A nanobody against Hymenobacter TonB

The surface covered by this nanobody (VHH) lies on the energy transducer TonB from Hymenobacter, whose sequence here may be just one domain of the protein. It takes in a helix near the N-terminus, a stretch of beta strand, and the asparagine-rich loop leading into that strand. Nothing here is measured: the structures are predicted, and the effect of each swap is inferred from how a computational model rates the interface.

Target sequence: MPVLQGGIVALRCLLYQNNQLGQPESGYPTGIVFVGFIIDTTGLVRDARILRGLHPALNTEALRLANLLNGRFMPARNNNRPVAVSFTLPVHFPALAPAGRKQQKRCASSFTANTR

Starting nanobody: QVQLQESGGGLVQAGGSLRLSCAASERISSRYSMGWFRQAPGREREFLAQIVGDLGSMYYAESVKDRTTISRDNAKNTVYLEMNNLNADDTGIYFCAARSDGFNLDFDGFDYWGQGTQVTVSS

Folding the sequences together gives this model.
Amino acid sequence: MPVLQGGIVALRCLLYQNNQLGQPESGYPTGIVFVGFIIDTTGLVRDARILRGLHPALNTEALRLANLLNGRFMPARNNNRPVAVSFTLPVHFPALAPAGRKQQKRCASSFTANTR
Amino acid sequence: QVQLQESGGGLVQAGGSLRLSCAASERISSRYSMGWFRQAPGREREFLAQIVGDLGSMYYAESVKDRTTISRDNAKNTVYLEMNNLNADDTGIYFCAARSDGFNLDFDGFDYWGQGTQVTVSS
Repeated sequence: MPVLQGGIVALRCLLYQNNQLGQPESGYPTGIVFVGFIIDTTGLVRDARILRGLHPALNTEALRLANLLNGRFMPARNNNRPVAVSFTLPVHFPALAPAGRKQQKRCASSFTANTR
Repeated sequence: QVQLQESGGGLVQAGGSLRLSCAASERISSRYSMGWFRQAPGREREFLAQIVGDLGSMYYAESVKDRTTISRDNAKNTVYLEMNNLNADDTGIYFCAARSDGFNLDFDGFDYWGQGTQVTVSS
């Protein structure tokens, strides 16, 4: 199974902080876009595609967010061997904020260390 | 400690479908990632699918992704596995498993297992 660096908290933070359409806008529906991709045996994201769309602009943003995960996975392992897996990512519109102020502070810390 | 009970196994004709259920003894949606595994005779246990915590992201083994769906019903504390277009290679014991919520996507670390349910696919 893949291991995301920084775990589920990092995944939620990346999606929330980087979702350029994550705030309500006039004319866009609300809901969830499902993006499917493969995490290959080296941990790379491949073949990102919309499994269930909502609106063309939101679908494009969801694909962009999924591709930002590239390079952030360790390969999944089954019986101590790397395996490829399919991942289904729900991307919420509007974006789901991480629960509580402590997790929101952790989001800032998790990503600022990597940018400088 | 969560306890898991699988049901829905049995004899299925090739080309048919299965729908397995896994009832959990406590609330699962915010505390556990839930997975399904199977083991054919003489083979190692094989990962099939996982649904992760509150986020609800889903992982599927590549070999079965096109015909397999994991889902859950939080009101019933139940996780489901649906698999279509079965063949003889799908014969085996199917296990439900859980790991505590807290972030760990290391899939060698499922802590809680059901007893398993036999699925047999006839030609």

Residues are numbered sequentially along each chain, not by an antibody scheme. On the target, the helix includes Ile8, Leu11 and Arg12, the loop runs from Ala76 to Arg81, and the strand from Val85 to Pro90. Every swap is in the binder, and each variant is built from and compared with the incumbent, the best design so far. The first incumbent is the starting nanobody, which the model cannot place on the target with confidence.

Variant 1. Leu55Gly, in CDR2, is predicted to be neutral. It removes a hydrophobic side chain and frees the backbone, but neither sequence has a dependable pose, so there are no contacts to compare. The starting design remains the incumbent.

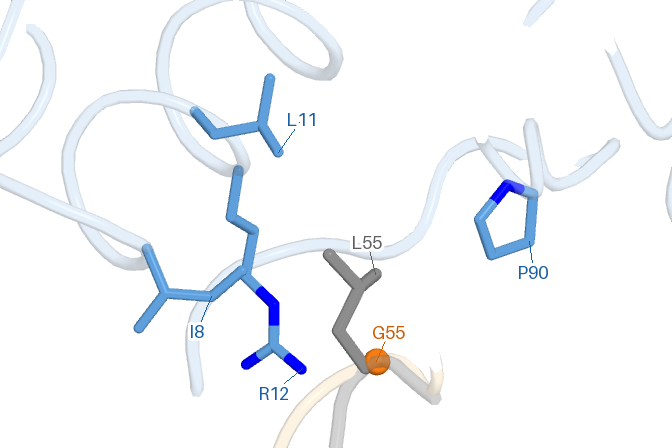
Close-up of Leu55Gly near target Ile8, Leu11, Arg12 and Pro90, with the old side chain in gray, the new one in orange and target residues in blue. Only one of the repeated predictions is pictured each time, with dashes for its possible hydrogen bonds; the description keeps to bonds found in a majority of the models.

Variant 2. Asp54Ser, also in CDR2, ranks about level with the incumbent. A small hydroxyl replaces a negative charge, and the placement of the binder stays uncertain. The swap is not kept.

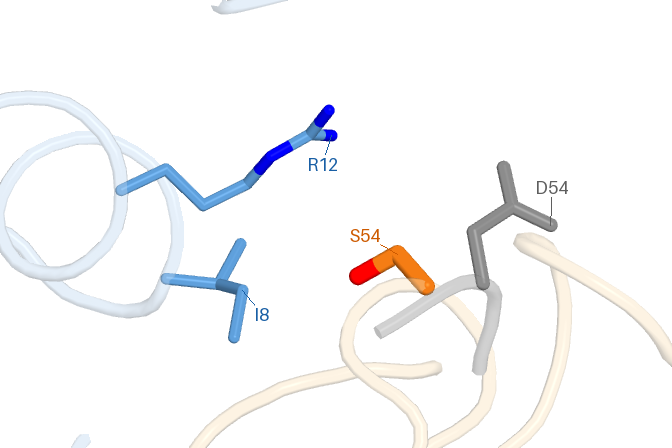
Close-up of Asp54Ser with target Ile8 and Arg12.

Variant 3. Leu105Ile, in CDR3, leaves the modelled interaction essentially unchanged. The side chain keeps its size and hydrophobicity while its branch moves closer to the backbone. With no settled interface, a tie says little about what the position tolerates. Leu105 stays.

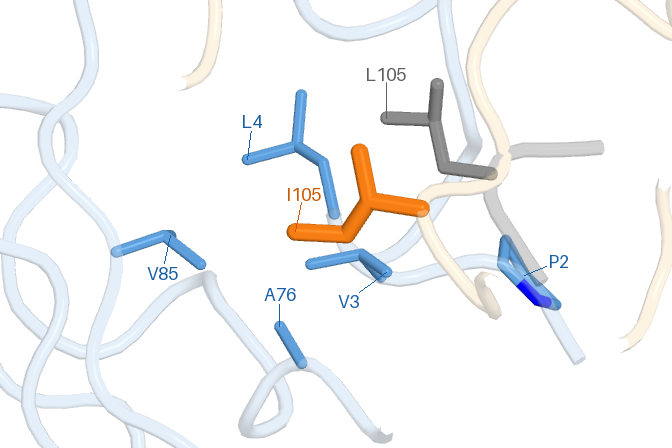
Close-up of Leu105Ile with target Pro2, Val3, Leu4, Ala76 and Val85.

Variant 4. Leu55Ser/Tyr59Trp, both in CDR2, is neither favored nor disfavored by the calculation. One side chain becomes small and polar and the other gains a larger ring, yet no reliable complex emerges. Neither swap is carried forward.

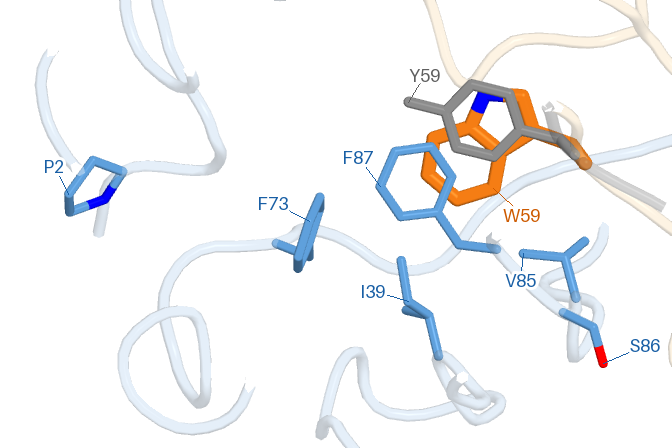
Close-up of Tyr59Trp with target Pro2, Ile39, Phe73, Val85, Ser86 and Phe87.

Variant 5. Asp106Asn, in CDR3, ranks higher and becomes the incumbent. The model now settles on a pose, with CDR2 against the target's helix and strand, and CDR3 reaching from the helix to the loop. Asn106 itself only grazes target Arg77, which does not explain the gain, especially as an aspartate might be expected to suit a nearby arginine. The effect may be indirect, perhaps through the shape of CDR3 or the loss of a negative charge close to the binder's own Asp108.

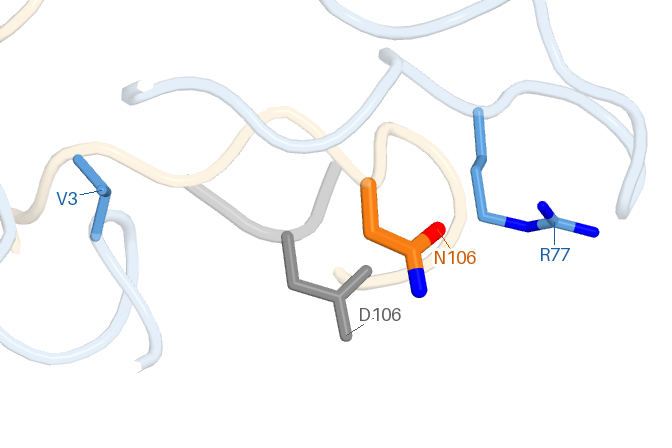
Close-up of Asp106Asn with target Val3 and Arg77.

Variant 6. Ser57Ala/Phe103Leu, spanning CDR2 and CDR3, is predicted to be neutral. Ala57 rests against target Phe87 as the serine does. Phe103 sits among target Leu4, Gly7, Ile8, Leu11, Phe73 and Phe87, a hydrophobic patch between helix and strand, whereas Leu103 just brushes Gly7 and Ile8. Elsewhere, binder Glu44 gains a hydrogen bond to target Asn79, while binder Asp108 and the Phe47 backbone lose theirs to target Asn78. The tie could hide offsetting effects, and the incumbent stands.

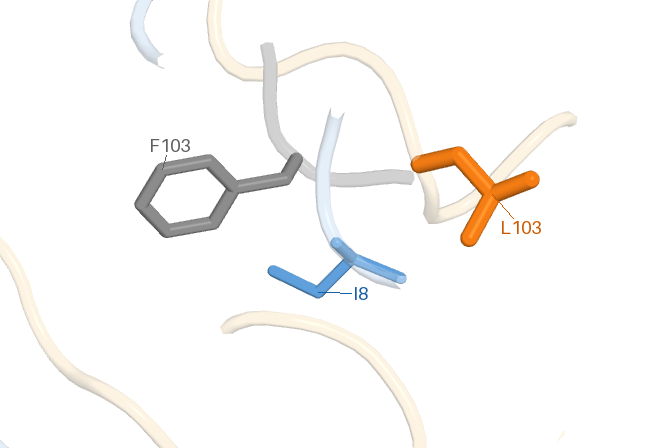
Close-up of Phe103Leu with target Ile8, the old binder laid onto the new pose.

Variant 7. Asp108Asn, in CDR3, is computed to be strongly unfavorable. In the incumbent, Asp108 nestles against the target loop, hydrogen bonding to Asn78 and to the backbone of Asn79 and Asn80. With asparagine there, the model can no longer place the binder reliably. A carboxylate accepts hydrogen bonds through both oxygens, while an amide turns one of them into a donor and loses the charge. This arginine-flanked loop probably needs the charged acceptor, and Asp108 is retained.

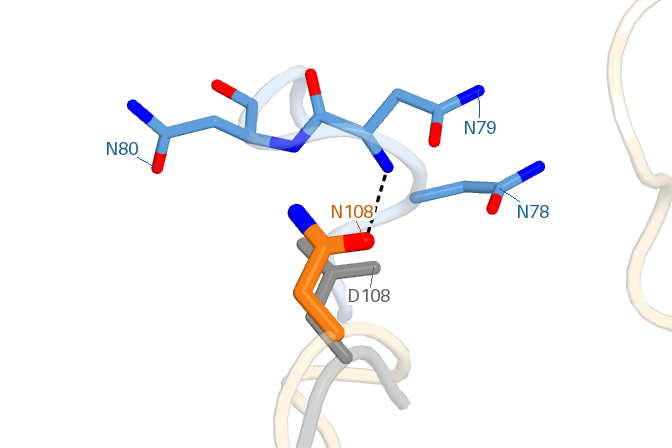
Close-up of Asp108Asn with target Asn78, Asn79 and Asn80.

Variant 8. With Phe107Leu, in CDR3, the modelled interaction gets much weaker. Phe107 lies against target Ala76, Arg77, Asn78 and Val85, where loop and strand come together, and forms a backbone-to-backbone hydrogen bond with Arg77. The leucine variant has no trustworthy pose. Hydrophobicity alone seems insufficient here, and the broad, flat ring may both fill the site and hold the backbone in position. Phe107 stays.

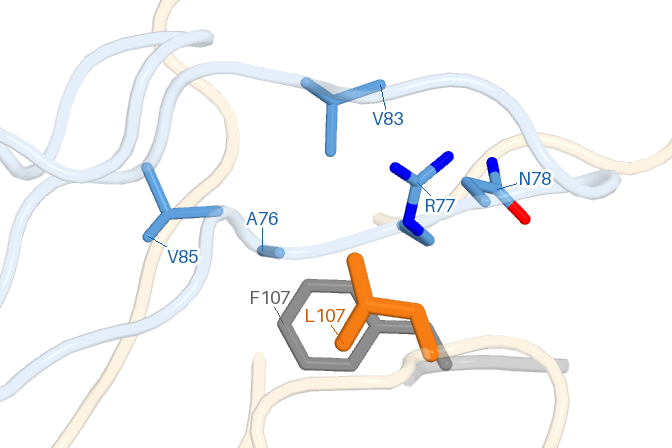
Close-up of Phe107Leu with target Ala76, Arg77, Asn78, Val83 and Val85.

Variant 9. Asn106Leu, in CDR3, ranks lower and is set aside. The asparagine has only a glancing contact with target Arg77, yet the pose becomes uncertain without it. Leucine is also uncharged, so removing the aspartate's charge is unlikely to be the whole story of variant 5. A neutral polar side chain may suit the conformation of CDR3, though the contacts cannot confirm this.

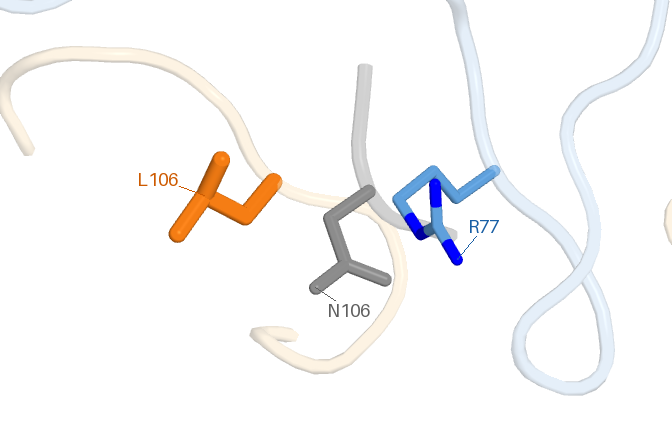
Close-up of Asn106Leu with target Arg77, the variant laid onto the earlier design's pose.

Variant 10. Val52Thr/Asp101Asn, in CDR2 and CDR3, makes no real difference to the ranking. Both positions skim target Ile8 before and after. Binder Leu105 picks up contact with target Phe73, while binder Phe107 loses contact with target Asn78. These swaps preserve shape at the rim of the interface, which plausibly explains why the changes in polarity and charge are tolerated. The incumbent is unchanged.

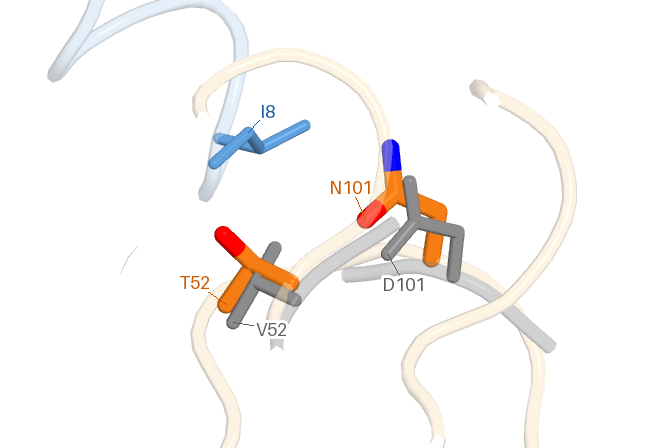
Close-up of Val52Thr/Asp101Asn with target Ile8.

Variant 11. Asp54Leu/Ser57Ile, both in CDR2, is predicted to be deleterious. In the incumbent, Asp54 forms a salt bridge with target Arg12 and Ser57 lies against target Phe87, whereas the variant cannot be placed with confidence. Leucine cannot pair with the arginine, and isoleucine may crowd the strand, but the two effects cannot be separated. The tie on replacing Asp54 in variant 2 is no guide, since that background has no defined interface to lose. Both swaps are dropped.

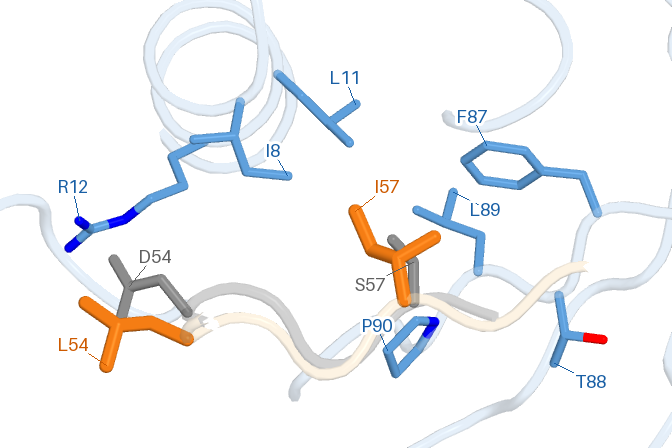
Close-up of Asp54Leu/Ser57Ile with target Ile8, Leu11, Arg12, Phe87, Thr88, Leu89 and Pro90.

Variant 12. Leu55Tyr/Phe107Leu, in CDR2 and CDR3, is heavily disfavored by the calculation. The incumbent's Leu55 touches Ile8 and Leu11 on the target helix, and its Phe107 holds the junction of loop and strand. The variant has no dependable pose. Phe107Leu causes a large drop by itself in variant 8, so all that can be said of Tyr55 is that it does not compensate. Neither swap is kept.

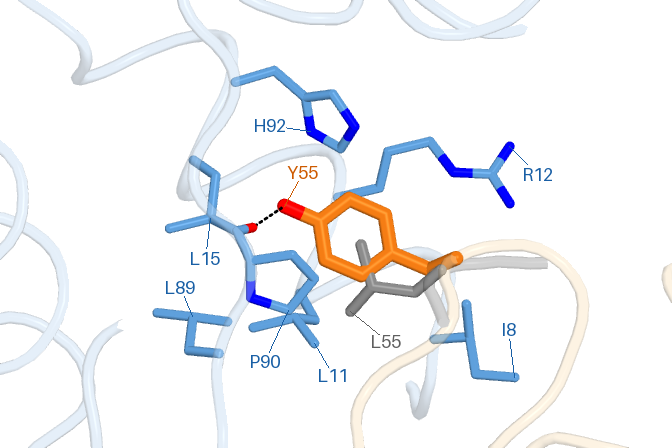
Close-up of Leu55Tyr with target Ile8, Leu11, Arg12, Leu15, Leu89, Pro90 and His92.

Variant 13. With Leu55Ile/Tyr59Val, both in CDR2, the modelled interaction gets much stronger, and this variant takes over as incumbent. Ile55 keeps the contact with target Ile8 but gives up Leu11. Val59 touches both Val85 and Phe87 on the target strand, where tyrosine reaches only Phe87. Binder Ser57 gains a hydrogen bond to the backbone of target Thr88. At target Asn78, binder Phe47 comes into contact, while the Phe107 contact and the Asp108 hydrogen bond are lost. The compact valine may let CDR2 sit closer to the strand, although this variant alone cannot divide the credit.

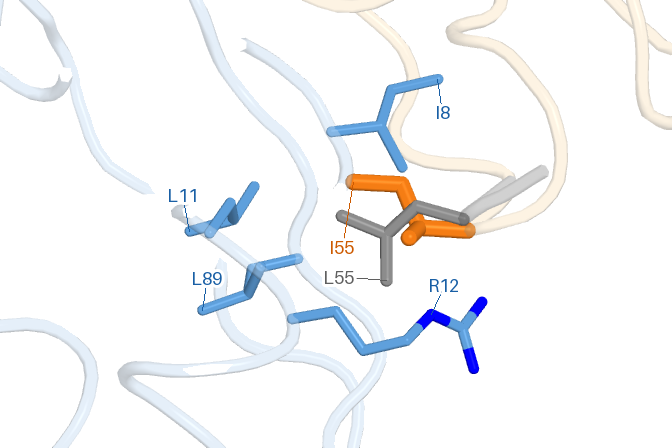
Close-up of Leu55Ile with target Ile8, Leu11, Arg12 and Leu89.

Variant 14. Val59Tyr, which restores the original CDR2 tyrosine while keeping Ile55, ranks far lower. Position 59 again touches target Phe87 without Val85. The hydrogen bond from binder Ser57 to target Thr88 disappears, as does the contact of binder Phe47 with target Asn78, although binder Phe103 gains target Leu4. This reversal isolates Val59 as a major contributor to the previous gain, probably because a short, beta-branched side chain fits the strand where a ring holds it away. Val59 stays, and the separate value of Ile55 remains unclear.

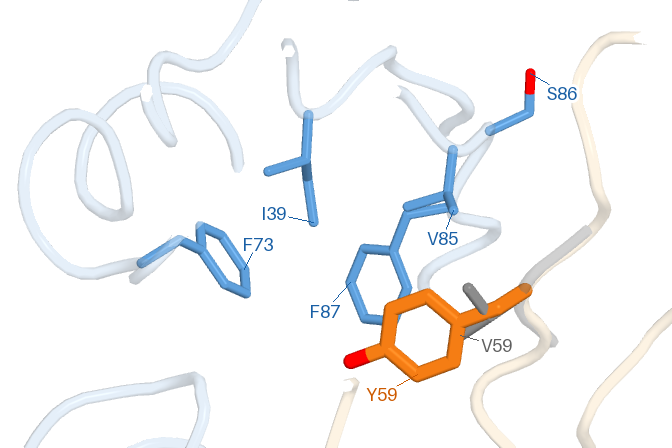
Close-up of Val59Tyr with target Ile39, Phe73, Val85, Ser86 and Phe87.

Variant 15. Phe103Glu, in CDR3, is computed to be highly unfavorable. Phe103 contacts target Gly7, Ile8, Phe73 and Phe87, while the glutamate leaves that patch and only grazes target Val9. The binder's framework is disturbed too. Glu44 trades its salt bridge with target Arg81 for a hydrogen bond to Asn79, and Phe47 loses both its contact and its backbone hydrogen bond with target Asn78. Burying a carboxylate among nonpolar groups is costly, which likely drives the rearrangement. The incumbent holds.

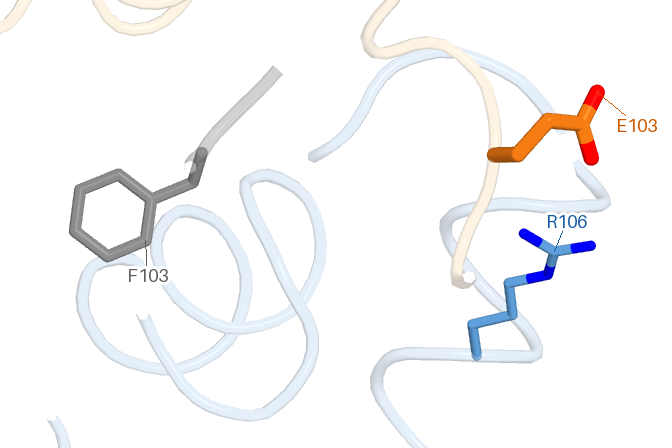
Close-up of Phe103Glu with target Arg106, the old binder laid onto the new pose.

Variant 16. Phe103Leu, in CDR3, is predicted to be beneficial and is carried into the incumbent. Leucine keeps target Gly7 and Phe87, gives up Ile8 and Phe73, and reaches Leu4 and Leu11. In CDR2, Asp54 gains contact with target Ile8 and Ile55 with target Arg12, suggesting that the smaller hydrophobe lets the helix settle closer. The same swap is part of a tie in variant 6, but there it comes with Ala57, in a binder still carrying Leu55 and Tyr59. Its benefit appears to depend on its surroundings.

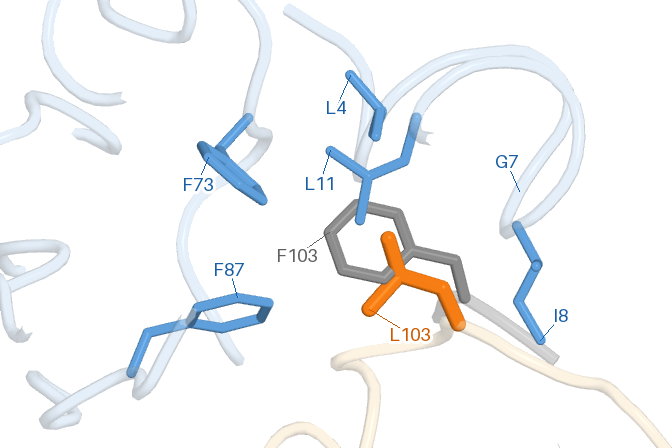
Close-up of Phe103Leu with target Leu4, Gly7, Ile8, Leu11, Phe73 and Phe87.

Variant 17. Leu105Ile, in CDR3, ranks far below the incumbent and is not kept. Leu105 lies against target Phe73 and Ala76, and its backbone hydrogen bonds to that of Arg77. Isoleucine loses these and meets target Val3 instead. Binder Phe47 loses its backbone hydrogen bond to target Asn78, and binder Asp108 and Asp54 pull away from target Asn78 and Ile8 respectively, although binder Glu44 gains a hydrogen bond to target Asn79. Branching next to the backbone probably disturbs the pairing of CDR3 with the loop. The same swap ties in variant 3, presumably because there is no settled pairing to disturb.

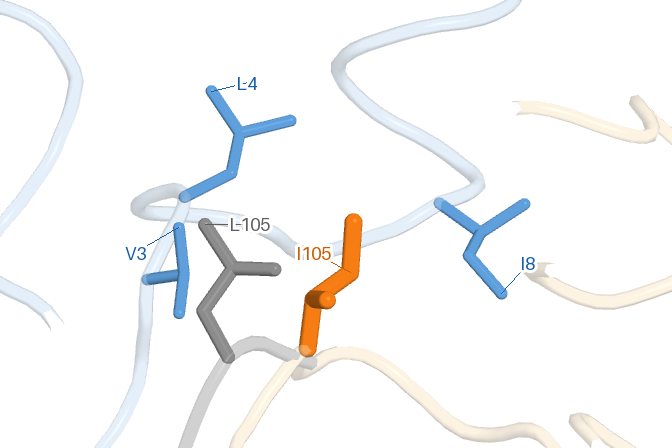
Close-up of Leu105Ile with target Val3, Leu4 and Ile8, the old binder laid onto the new pose.

The best design overall is variant 16, which carries Leu55Ile/Tyr59Val/Phe103Leu/Asp106Asn. It ranks far higher than the starting nanobody and has a confidently predicted interface.

Final nanobody: QVQLQESGGGLVQAGGSLRLSCAASERISSRYSMGWFRQAPGREREFLAQIVGDIGSMVYAESVKDRTTISRDNAKNTVYLEMNNLNADDTGIYFCAARSDGLNLNFDGFDYWGQGTQVTVSS

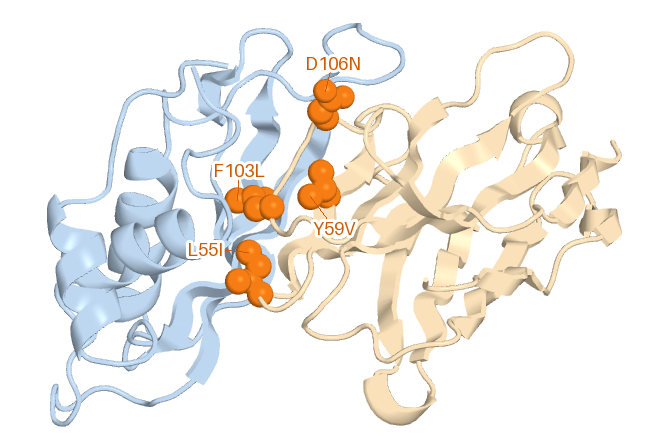
The whole final complex, with the target in pale blue, the binder in pale orange and the side chains that differ from the start as orange spheres.

Along the target strand, the predictions favor a close approach with backbone pairing. Binder Met58, Tyr60 and Glu62 hydrogen bond through their backbones to target Thr88, Ser86 and Ala84 respectively. A compact valine at binder position 59, facing target Val85 and Phe87, appears to support this arrangement, and Ser57 adds a hydrogen bond to the Thr88 backbone.

At the target helix, the calculations favor a hydrophobe at binder position 103, with leucine ahead of phenylalanine once Ile55 and Val59 are present. Binder Asp54 pairs with target Arg12 and looks worth keeping, although it is never swapped alone in a settled pose.

At the target loop, the predictions are exacting about the binder's CDR3. They favor leucine at 105 and an aromatic ring at 107, both with backbone bonds to target Arg77, along with asparagine at 106 and a carboxylate at 108. The binder's framework also contributes through Arg45, Phe47 and a salt bridge from Glu44 to target Arg81, but no swap tests these.

The changes to avoid in the binder, by these predictions, are a tyrosine ring at 59, a negative charge at 103, beta branching at 105, leucine at 106 or 107, an amide at 108, and larger hydrophobes at 54 and 57 together. Swaps that look conservative can be predicted to cost a great deal where CDR3 meets the loop.